# Reading the interface between a minibinder and an FCP1 homology domain protein

The target is an FCP1 homology domain-containing protein from Bacillota, and the sequence used here may represent just one domain of it.

Target sequence: MIKGIIFDVDGTLLNSMPVWENLGELYLRAQGKSAEKGLRDILYTMGVRQGAAYLKTQYGLDQTIEEVIEGLNREVRGFYEKKVPLKEGVREYLERFRELSLPMMLATSGDKTNVRAALSRLGILSWFEGILTCLEMGTDKNHPDVFLAAALQMDLDPSEILVFEDALYAIQTAKRAGFRTVAVYDKANDRDLAKIWKLAEIYLPEYTEFDIFWRRISRLS

The binding site spans helices, loops and a little strand, and it mixes aromatic and aliphatic side chains with charged ones. A 64-residue minibinder meets it with four strands and their neighbouring loops.

Starting binder sequence: MEAKVEFLPKPDGGKGVIVQVLLGDNLVTVTTFREEPVVVVDPTPEELERLLALARRLFEEARR

The two are predicted to dock like this:
């Protein structure tokens, strides 16, 4: 029987992946510059510092590389504070879990301040019993630490907890650690869709039909 | 190409069916519980036609 829920944030609750995919263009637009066609694909293969250097050189920016990095971070922070929406249908699912009196925790690779700002603006921060971040724990989601810490905080066994995730590697980790898994669609994971669909106990193409979803969960042993 | 068929009783006691059909990384879901199919990732028109044809066939067979 499921007694608690752990949610990933980015790509699972928040429709935030577009800002990460388009960050270079967003920053250039803020500088009064127009992004070249294909900039997303060019930057996709780069680390943050490499991408900042590319933007500086290619677009003739006056800022230092460090100032470009800081500007990129400012764009992300602004997006979370002011704009990032919930994924379609998420609010209803969260309301329904609250009606069922199921405790909900967040486990994220993202920045705690950005997540708190977004969820506060959306009016749902208080719906979660806590936020555990990989950064604060010195780990990542190839290791189960963040999920297990959430389970410990809820005083539940992993088998009593439903983990919502969008990313293949995180779903693999949660499943190996004994959690029940719900995979949700996010466009950022299109290339892994087949593997995710095969791996997760429930695959949600969209957050619709909560009653049907919950009946499917109730039939899991 | 892979498919999953799940049976789930309707609230009124009738038979409910959920069919998912996968081709490459394109997934189509056809179900008693939703009027329109759900399609994720953007298949070509030809891929979509094949996915829907199979999903609808499996759906009709399963709910029989």
């Amino acid at each position: 029987m499921i007694k608690g829920i752990i949610f990933d944030v980015d790509g699972t609750l928040l429709n935030s992946m577009p800002v990460w995919e388009n960050l270079g263009e967003l920053y250039l637009r803020a500088q009064g510059k127009s992004a070249e066609k294909g900039l997303r694909d060019i930057l996709y293969t780069m680390g943050v510092r490499q991408g900042a250097a590319y933007l500086k050189t290619q677009y003739g920016l006056d800022q230092t590389i460090e100032e470009v990095i800081e500007g990129l971070n400012r764009e992300v922070r602004g997006f979370y504070e002011k704009k990032v929406p919930l994924k379609e249908g998420v609010r209803e699912y969260l309301e329904r879990f609250r009606e069922l009196s199921l405790p909900m925790m967040l486990a994220t690779s993202g920045d705690k301040t950005n997540v708190r700002a977004a969820l506060s603006r959306l009016g749902i921060l208080s719906w979660f019993e806590g936020i555990l971040t990989c950064l604060e724990m010195g780990t990542d989601k190839n290791h189960p630490d963040v999920f297990l810490a959430a389970a410990l905080q809820m005083d539940l066994d992993p088998s009593e907890i439903l983990v919502f995730e969008d990313a293949l590697y995180a779903i693999q980790t949660a499943k190996r650690a004994g959690f029940r898994t719900v995979a949700v669609y996010d466009k950022a994971n299109d290339r892994d869709l087949a593997k995710i669909w095969k791996l997760a106990e429930i695959y949600l193409p969209e957050y619709t039909e909560f009653d049907i979803f919950w009946r499917r969960i109730s039939r899991l042993s | 190409m892979e498919a999953k068929v799940e049976f789930l009783p309707k609230p009124d006691g009738g038979k409910g069916v959920i069919v998912q059909v996968l081709l490459g990384d394109n997934l189509v879901t056809v179900t008693t519980f939703r009027e329109e199919p759900v399609v994720v990732v953007d298949p070509t028109p030809e891929e979509l036609e094949r996915l829907l044809a199979l999903a609808r066939r499996l759906f009709e067979e399963a709910r029989r």

All structures and changes in binding described here are computed, not measured. Each candidate is made from, and compared with, the best design so far, called the reference. Mutations are always in the binder.

## The fourth strand and nearby loops

The first candidate, V40L, is predicted to bind much more tightly than the starting design. On the binder's fourth strand, valine and leucine both rest against target Y185, L193 and P205. Elsewhere, binder E2 loses touch with target W197, and binder V38 with target P205. The longer leucine may fill the space better, although the contacts alone do not explain the gain. This candidate becomes the reference.

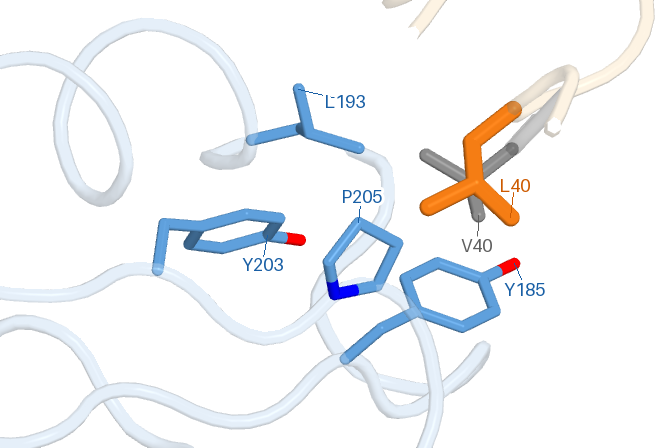
V40L is shown with the old side chain in gray, the new one in orange, and target Y185, L193, Y203 and P205 in blue. Throughout, dashed lines are the polar contacts of just the one model drawn; the discussion ignores those that don't recur across predictions.

With the loop mutations T32N/R34G, computed binding goes down sharply. In the reference, binder T32 has no consistent partner, while R34 forms a salt bridge with target E206. The candidate cannot be placed reliably on the target. Glycine removes the charge and may loosen the loop, but its effect cannot be separated from that of T32N. Neither is kept.

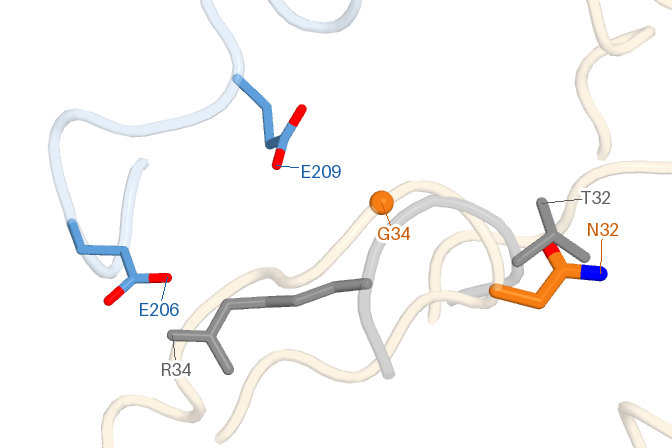
T32N/R34G is overlaid on the reference pose, beside target E206 and E209.

V41E is predicted to be very harmful. The loop valine lies against target D190, and glutamate keeps that contact while bringing like charges together. Repulsion is the likely cost, and an added contact between binder L40 and target Y203 does not make up for it. The reference stands.

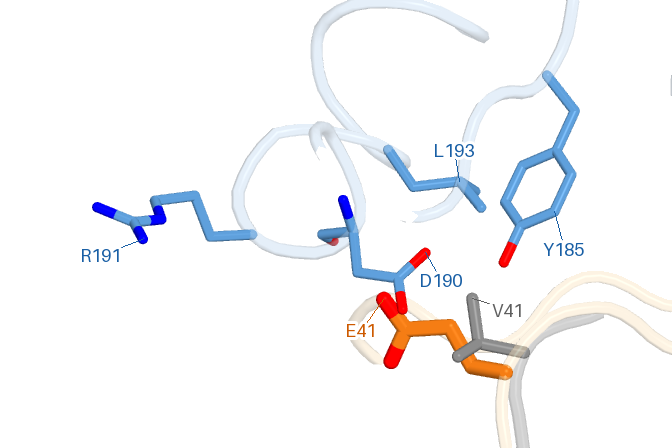
V41E is shown with target Y185, D190, R191 and L193.

Predicted binding is about the same with F33Y, which is not adopted. Either ring at this loop position sits against target I212, suggesting that the added hydroxyl neither contributes nor interferes.

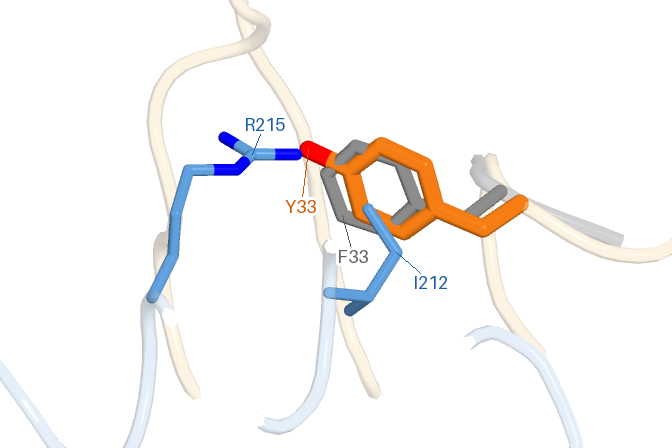
F33Y appears beside target I212 and R215.

For V41G, predicted binding is stronger. Where valine leaned on target D190, glycine only grazes Y185, K187, D190 and L193. Next door, binder L40 trades target L193 for Y203. A small, uncharged residue may let the end of the strand settle without the repulsion suspected for glutamate. V41G joins V40L in the reference.

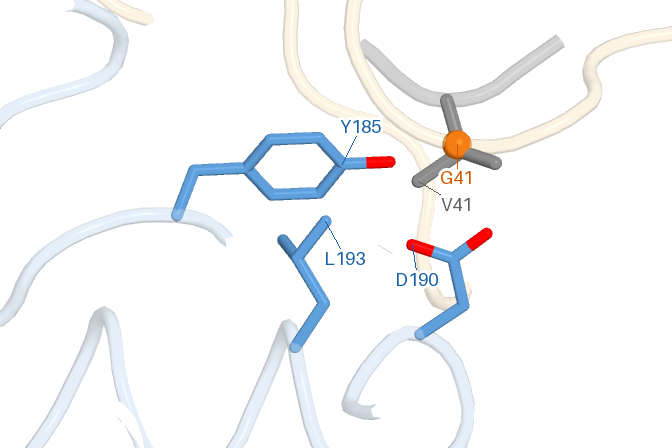
V41G is shown with target Y185, D190 and L193.

## The sheet across the target's arginines and aromatic rings

Computed binding goes up with L8E/V38I. On the first strand, binder L8 lay against target R215, R216 and R219, whereas E8 forms salt bridges with R215 and R219 and touches I212. On the fourth strand, isoleucine keeps valine's contact with target E206 and also reaches P205.

The surroundings adjust too. Binder P9 and F33 gain packing against target R215 and E209, respectively. Hydrogen bonds from binder K4 to the target W197 backbone and from the binder F7 backbone to target R219 disappear, as does the packing of binder I18 against target R216. Charge pairing and fuller packing are both plausible benefits, so neither mutation gets sole credit. Both are carried forward.

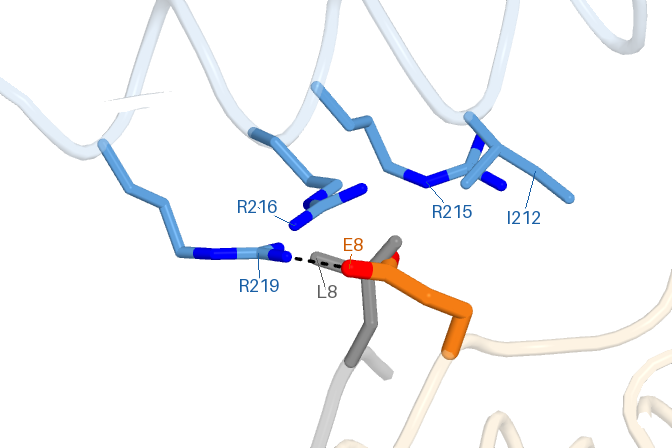
L8E is shown among target I212, R215, R216 and R219.

The L27I candidate is predicted to bind more weakly and is set aside. On the third strand, leucine contacts target W197 and Y203, and isoleucine keeps these while adding L193. The contacts do not explain the decline, though branching nearer the backbone may fit less comfortably against the rings.

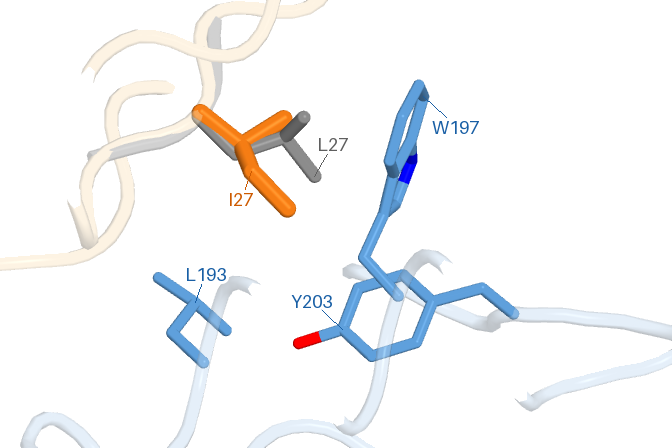
L27I appears with target L193, W197 and Y203.

L40Q leaves computed binding essentially unchanged. Glutamine retains leucine's packing against target Y185 and P205, and it hydrogen-bonds to Y203 and the P205 backbone. Binder L27 gains contact with target L193, while the binder P9 backbone loses its hydrogen bond to target R215. Leucine and glutamine both extend farther than valine, so reach may matter more here than hydrophobicity. The reference keeps leucine.

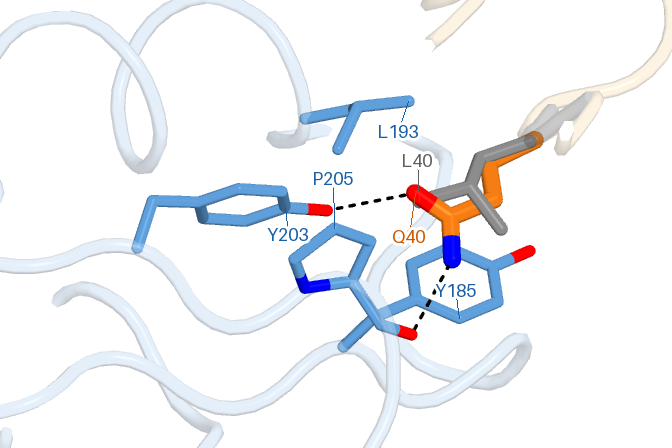
L40Q is shown with target Y185, L193, Y203 and P205.

## The target's W197 helix and the loop before it

E2D is predicted to be harmless but brings no gain, so glutamate stays. Both acids on the first strand form a salt bridge with target K198, and aspartate also touches W197. The charge pair appears to tolerate a shorter side chain.

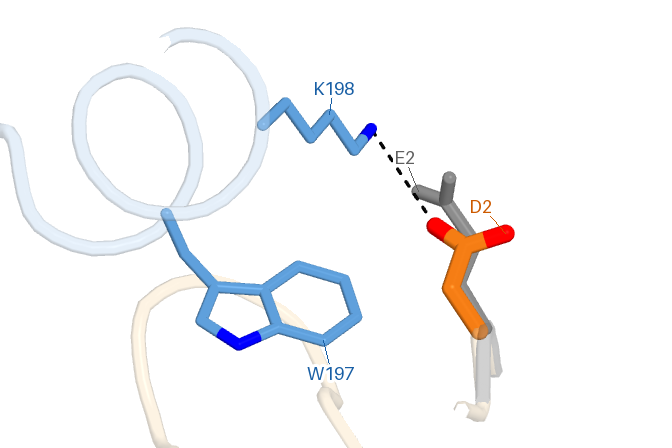
E2D is shown beside target W197 and K198.

With D25Y, predicted binding is weaker. The binder's loop aspartate rests on target R191 and hydrogen-bonds to the backbone of L193 and A194, whereas tyrosine keeps only the R191 contact. A short carboxylate is well suited to accepting bonds from backbone amides. Losing it probably outweighs the gains elsewhere, where binder K4 bonds to the target W197 backbone and binder L27 meets target L193. Aspartate is retained.

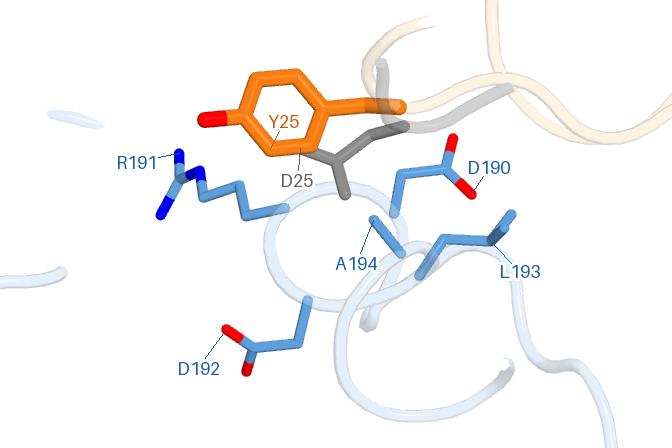
D25Y appears alongside target D190, R191, D192, L193 and A194.

## The first two strands and their surroundings

E8Q/I18L is predicted to be harmful. Binder Q8 still touches target I212 but lacks glutamate's salt bridges to R215 and R219, and binder P9 no longer packs against R215. On the second strand, I18 only brushed target I212, and L18 finds no lasting partner. The lost charge is the likelier cause, although I18L is not tested alone. The reference is unchanged.

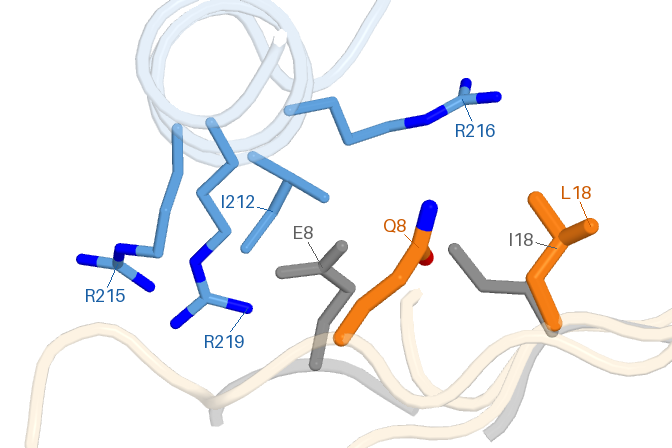
E8Q/I18L is shown with target I212, R215, R216 and R219.

For E2R/I38T, computed binding drops steeply. Arginine touches target W197 but replaces the salt bridge to K198 with a close pairing of positive charges. The smaller, more polar threonine gives up isoleucine's contacts with target P205 and E206, and binder R34 loses its packing against E206. Either mutation could be costly, and both are discarded.

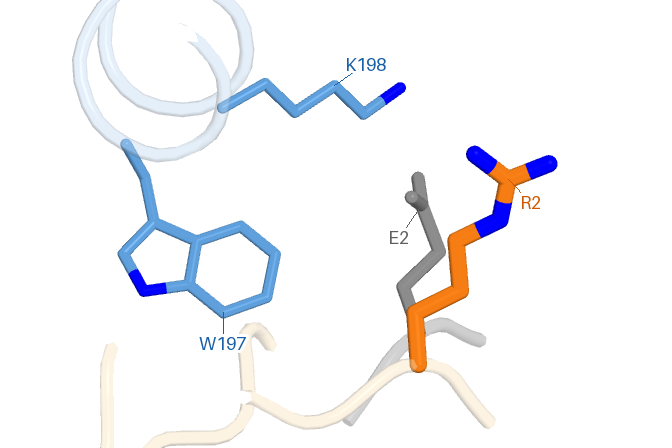
E2R is shown next to target W197 and K198.

The K4M/D42H candidate is predicted to bind far more weakly and is not kept. In the reference, binder K4 on the first strand lies along target W197, while binder D42, in a loop, scarcely reaches target D190. No dependable bound arrangement emerges for the candidate, so contacts cannot show which mutation is responsible or why.

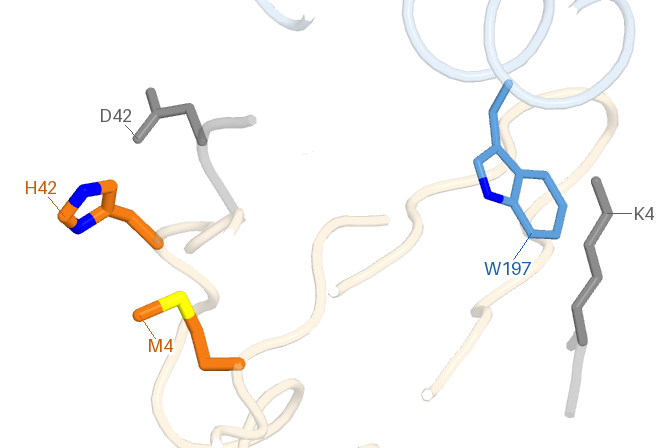
K4M/D42H is superimposed on the reference pose, with target W197 drawn.

K4R makes little difference to predicted binding. Like lysine, arginine lies against target W197, and it adds a hydrogen bond to that residue's backbone. Long, positively charged side chains often suit a tryptophan surface, which may be why either serves. Lysine remains in the reference.

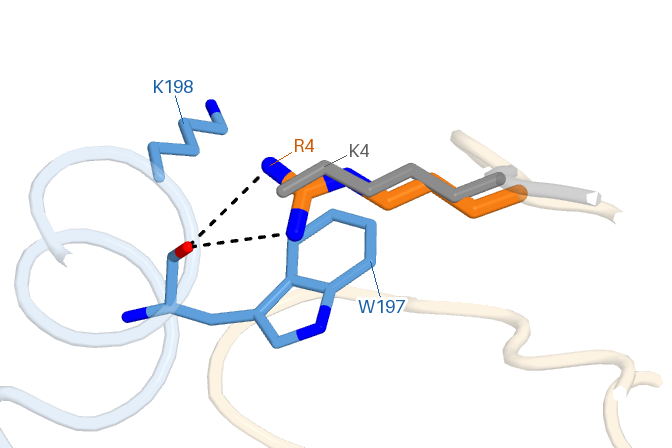
K4R appears with target W197 and K198.

Computed binding holds about level with Q20S, and glutamine is retained. On the second strand, serine still touches target W197 but loses glutamine's hydrogen bond to it. Binder E8 gains a salt bridge with target R216, while the binder P9 backbone loses its bond to target R215. These changes may cancel, or the bond to W197 may contribute little.

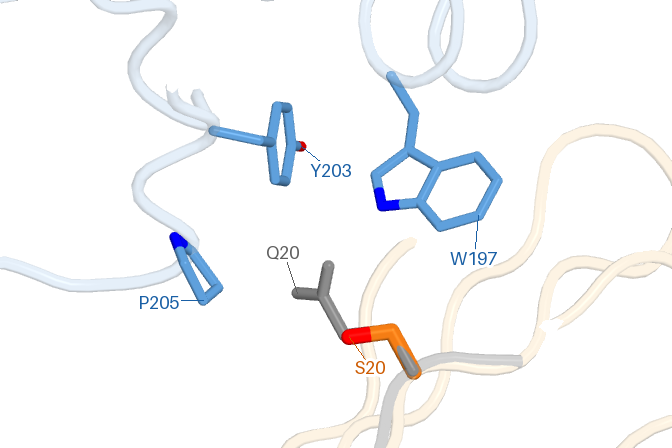
Q20S is shown with target W197, Y203 and P205.

With L22F, predicted binding is much weaker. The second-strand leucine nestles against target A194 and W197, but the phenylalanine candidate has no trustworthy placement on the target. A larger, rigid ring probably cannot fit so close to the helix. Leucine stays.

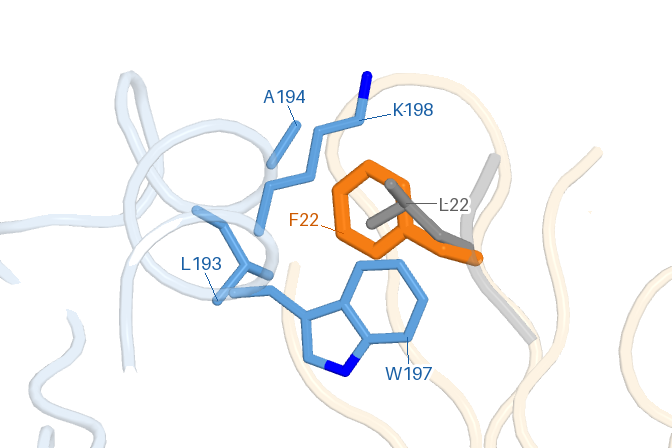
L22F is shown among target L193, A194, W197 and K198.

E6W/Q20M is predicted to be severely harmful. In the reference, binder E6 forms a salt bridge with target R216, and binder Q20 packs against and hydrogen-bonds to target W197. Neither replacement holds a steady contact, the binder shifts position, and its P9 backbone loses the bond to target R215. Since serine is tolerated at position 20, suspicion falls on E6W, but methionine could cause trouble of its own. Neither is adopted.

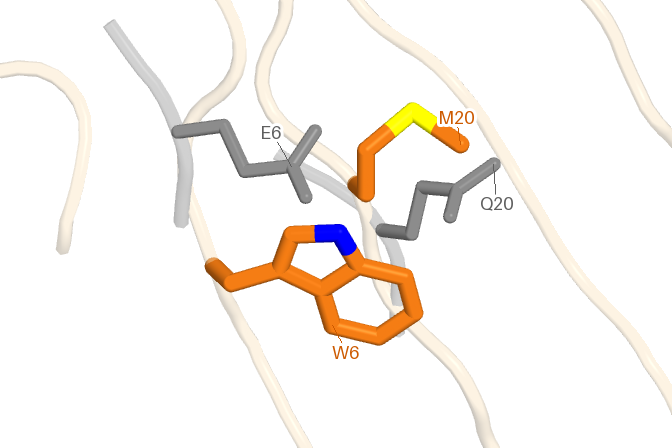
E6W/Q20M is shown with the reference binder laid onto the new pose, where no target residue is near enough to draw.

## The whole interface

The best design overall is the sixth candidate, which carries L8E/V38I/V40L/V41G relative to the start. It is predicted to bind much more tightly than the starting design, and its interface is modelled with confidence.

Final binder sequence: MEAKVEFEPKPDGGKGVIVQVLLGDNLVTVTTFREEPIVLGDPTPEELERLLALARRLFEEARR

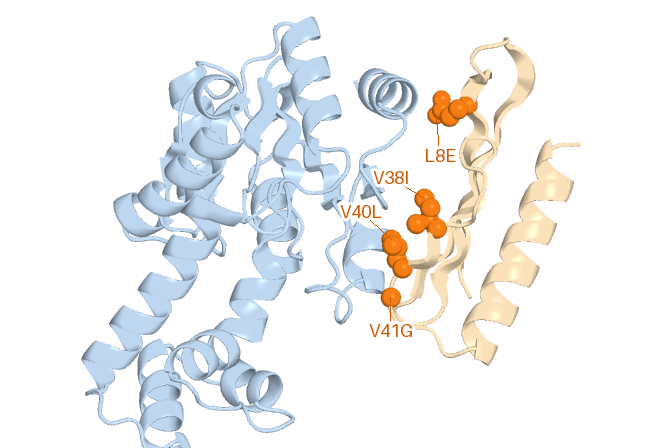
The whole final complex shows the target in pale blue and the binder in pale orange, with side chains that differ from the start as orange spheres.

The predictions favor a binder that fits closely around the target's aromatic residues. Against target W197, that means leucines at binder positions 22 and 27, lysine or arginine at 4, and glutamine or serine at 20. Near target Y185, Y203 and P205, position 40 does well with the reach of leucine or glutamine, followed by glycine at 41. Either phenylalanine or tyrosine at binder 33 covers target I212.

Around this packing, the predictions favor complementary charges: an acid at binder 2 for target K198, glutamates at binder 6 and 8 for target R215, R216 and R219, and arginine at binder 34 for target E206. Aspartate at binder 25 suits the target backbone, and isoleucine at binder 38 suits target P205. Support for positions 6, 8, 34 and 38, and for needing an acid at 2, comes from paired mutations and is less certain.

The predictions argue against an acid at binder 41 beside target D190, aromatic rings at binder 22 or 25, and isoleucine at 27. More tentatively, they also argue against removing or reversing the charges that pair with the target.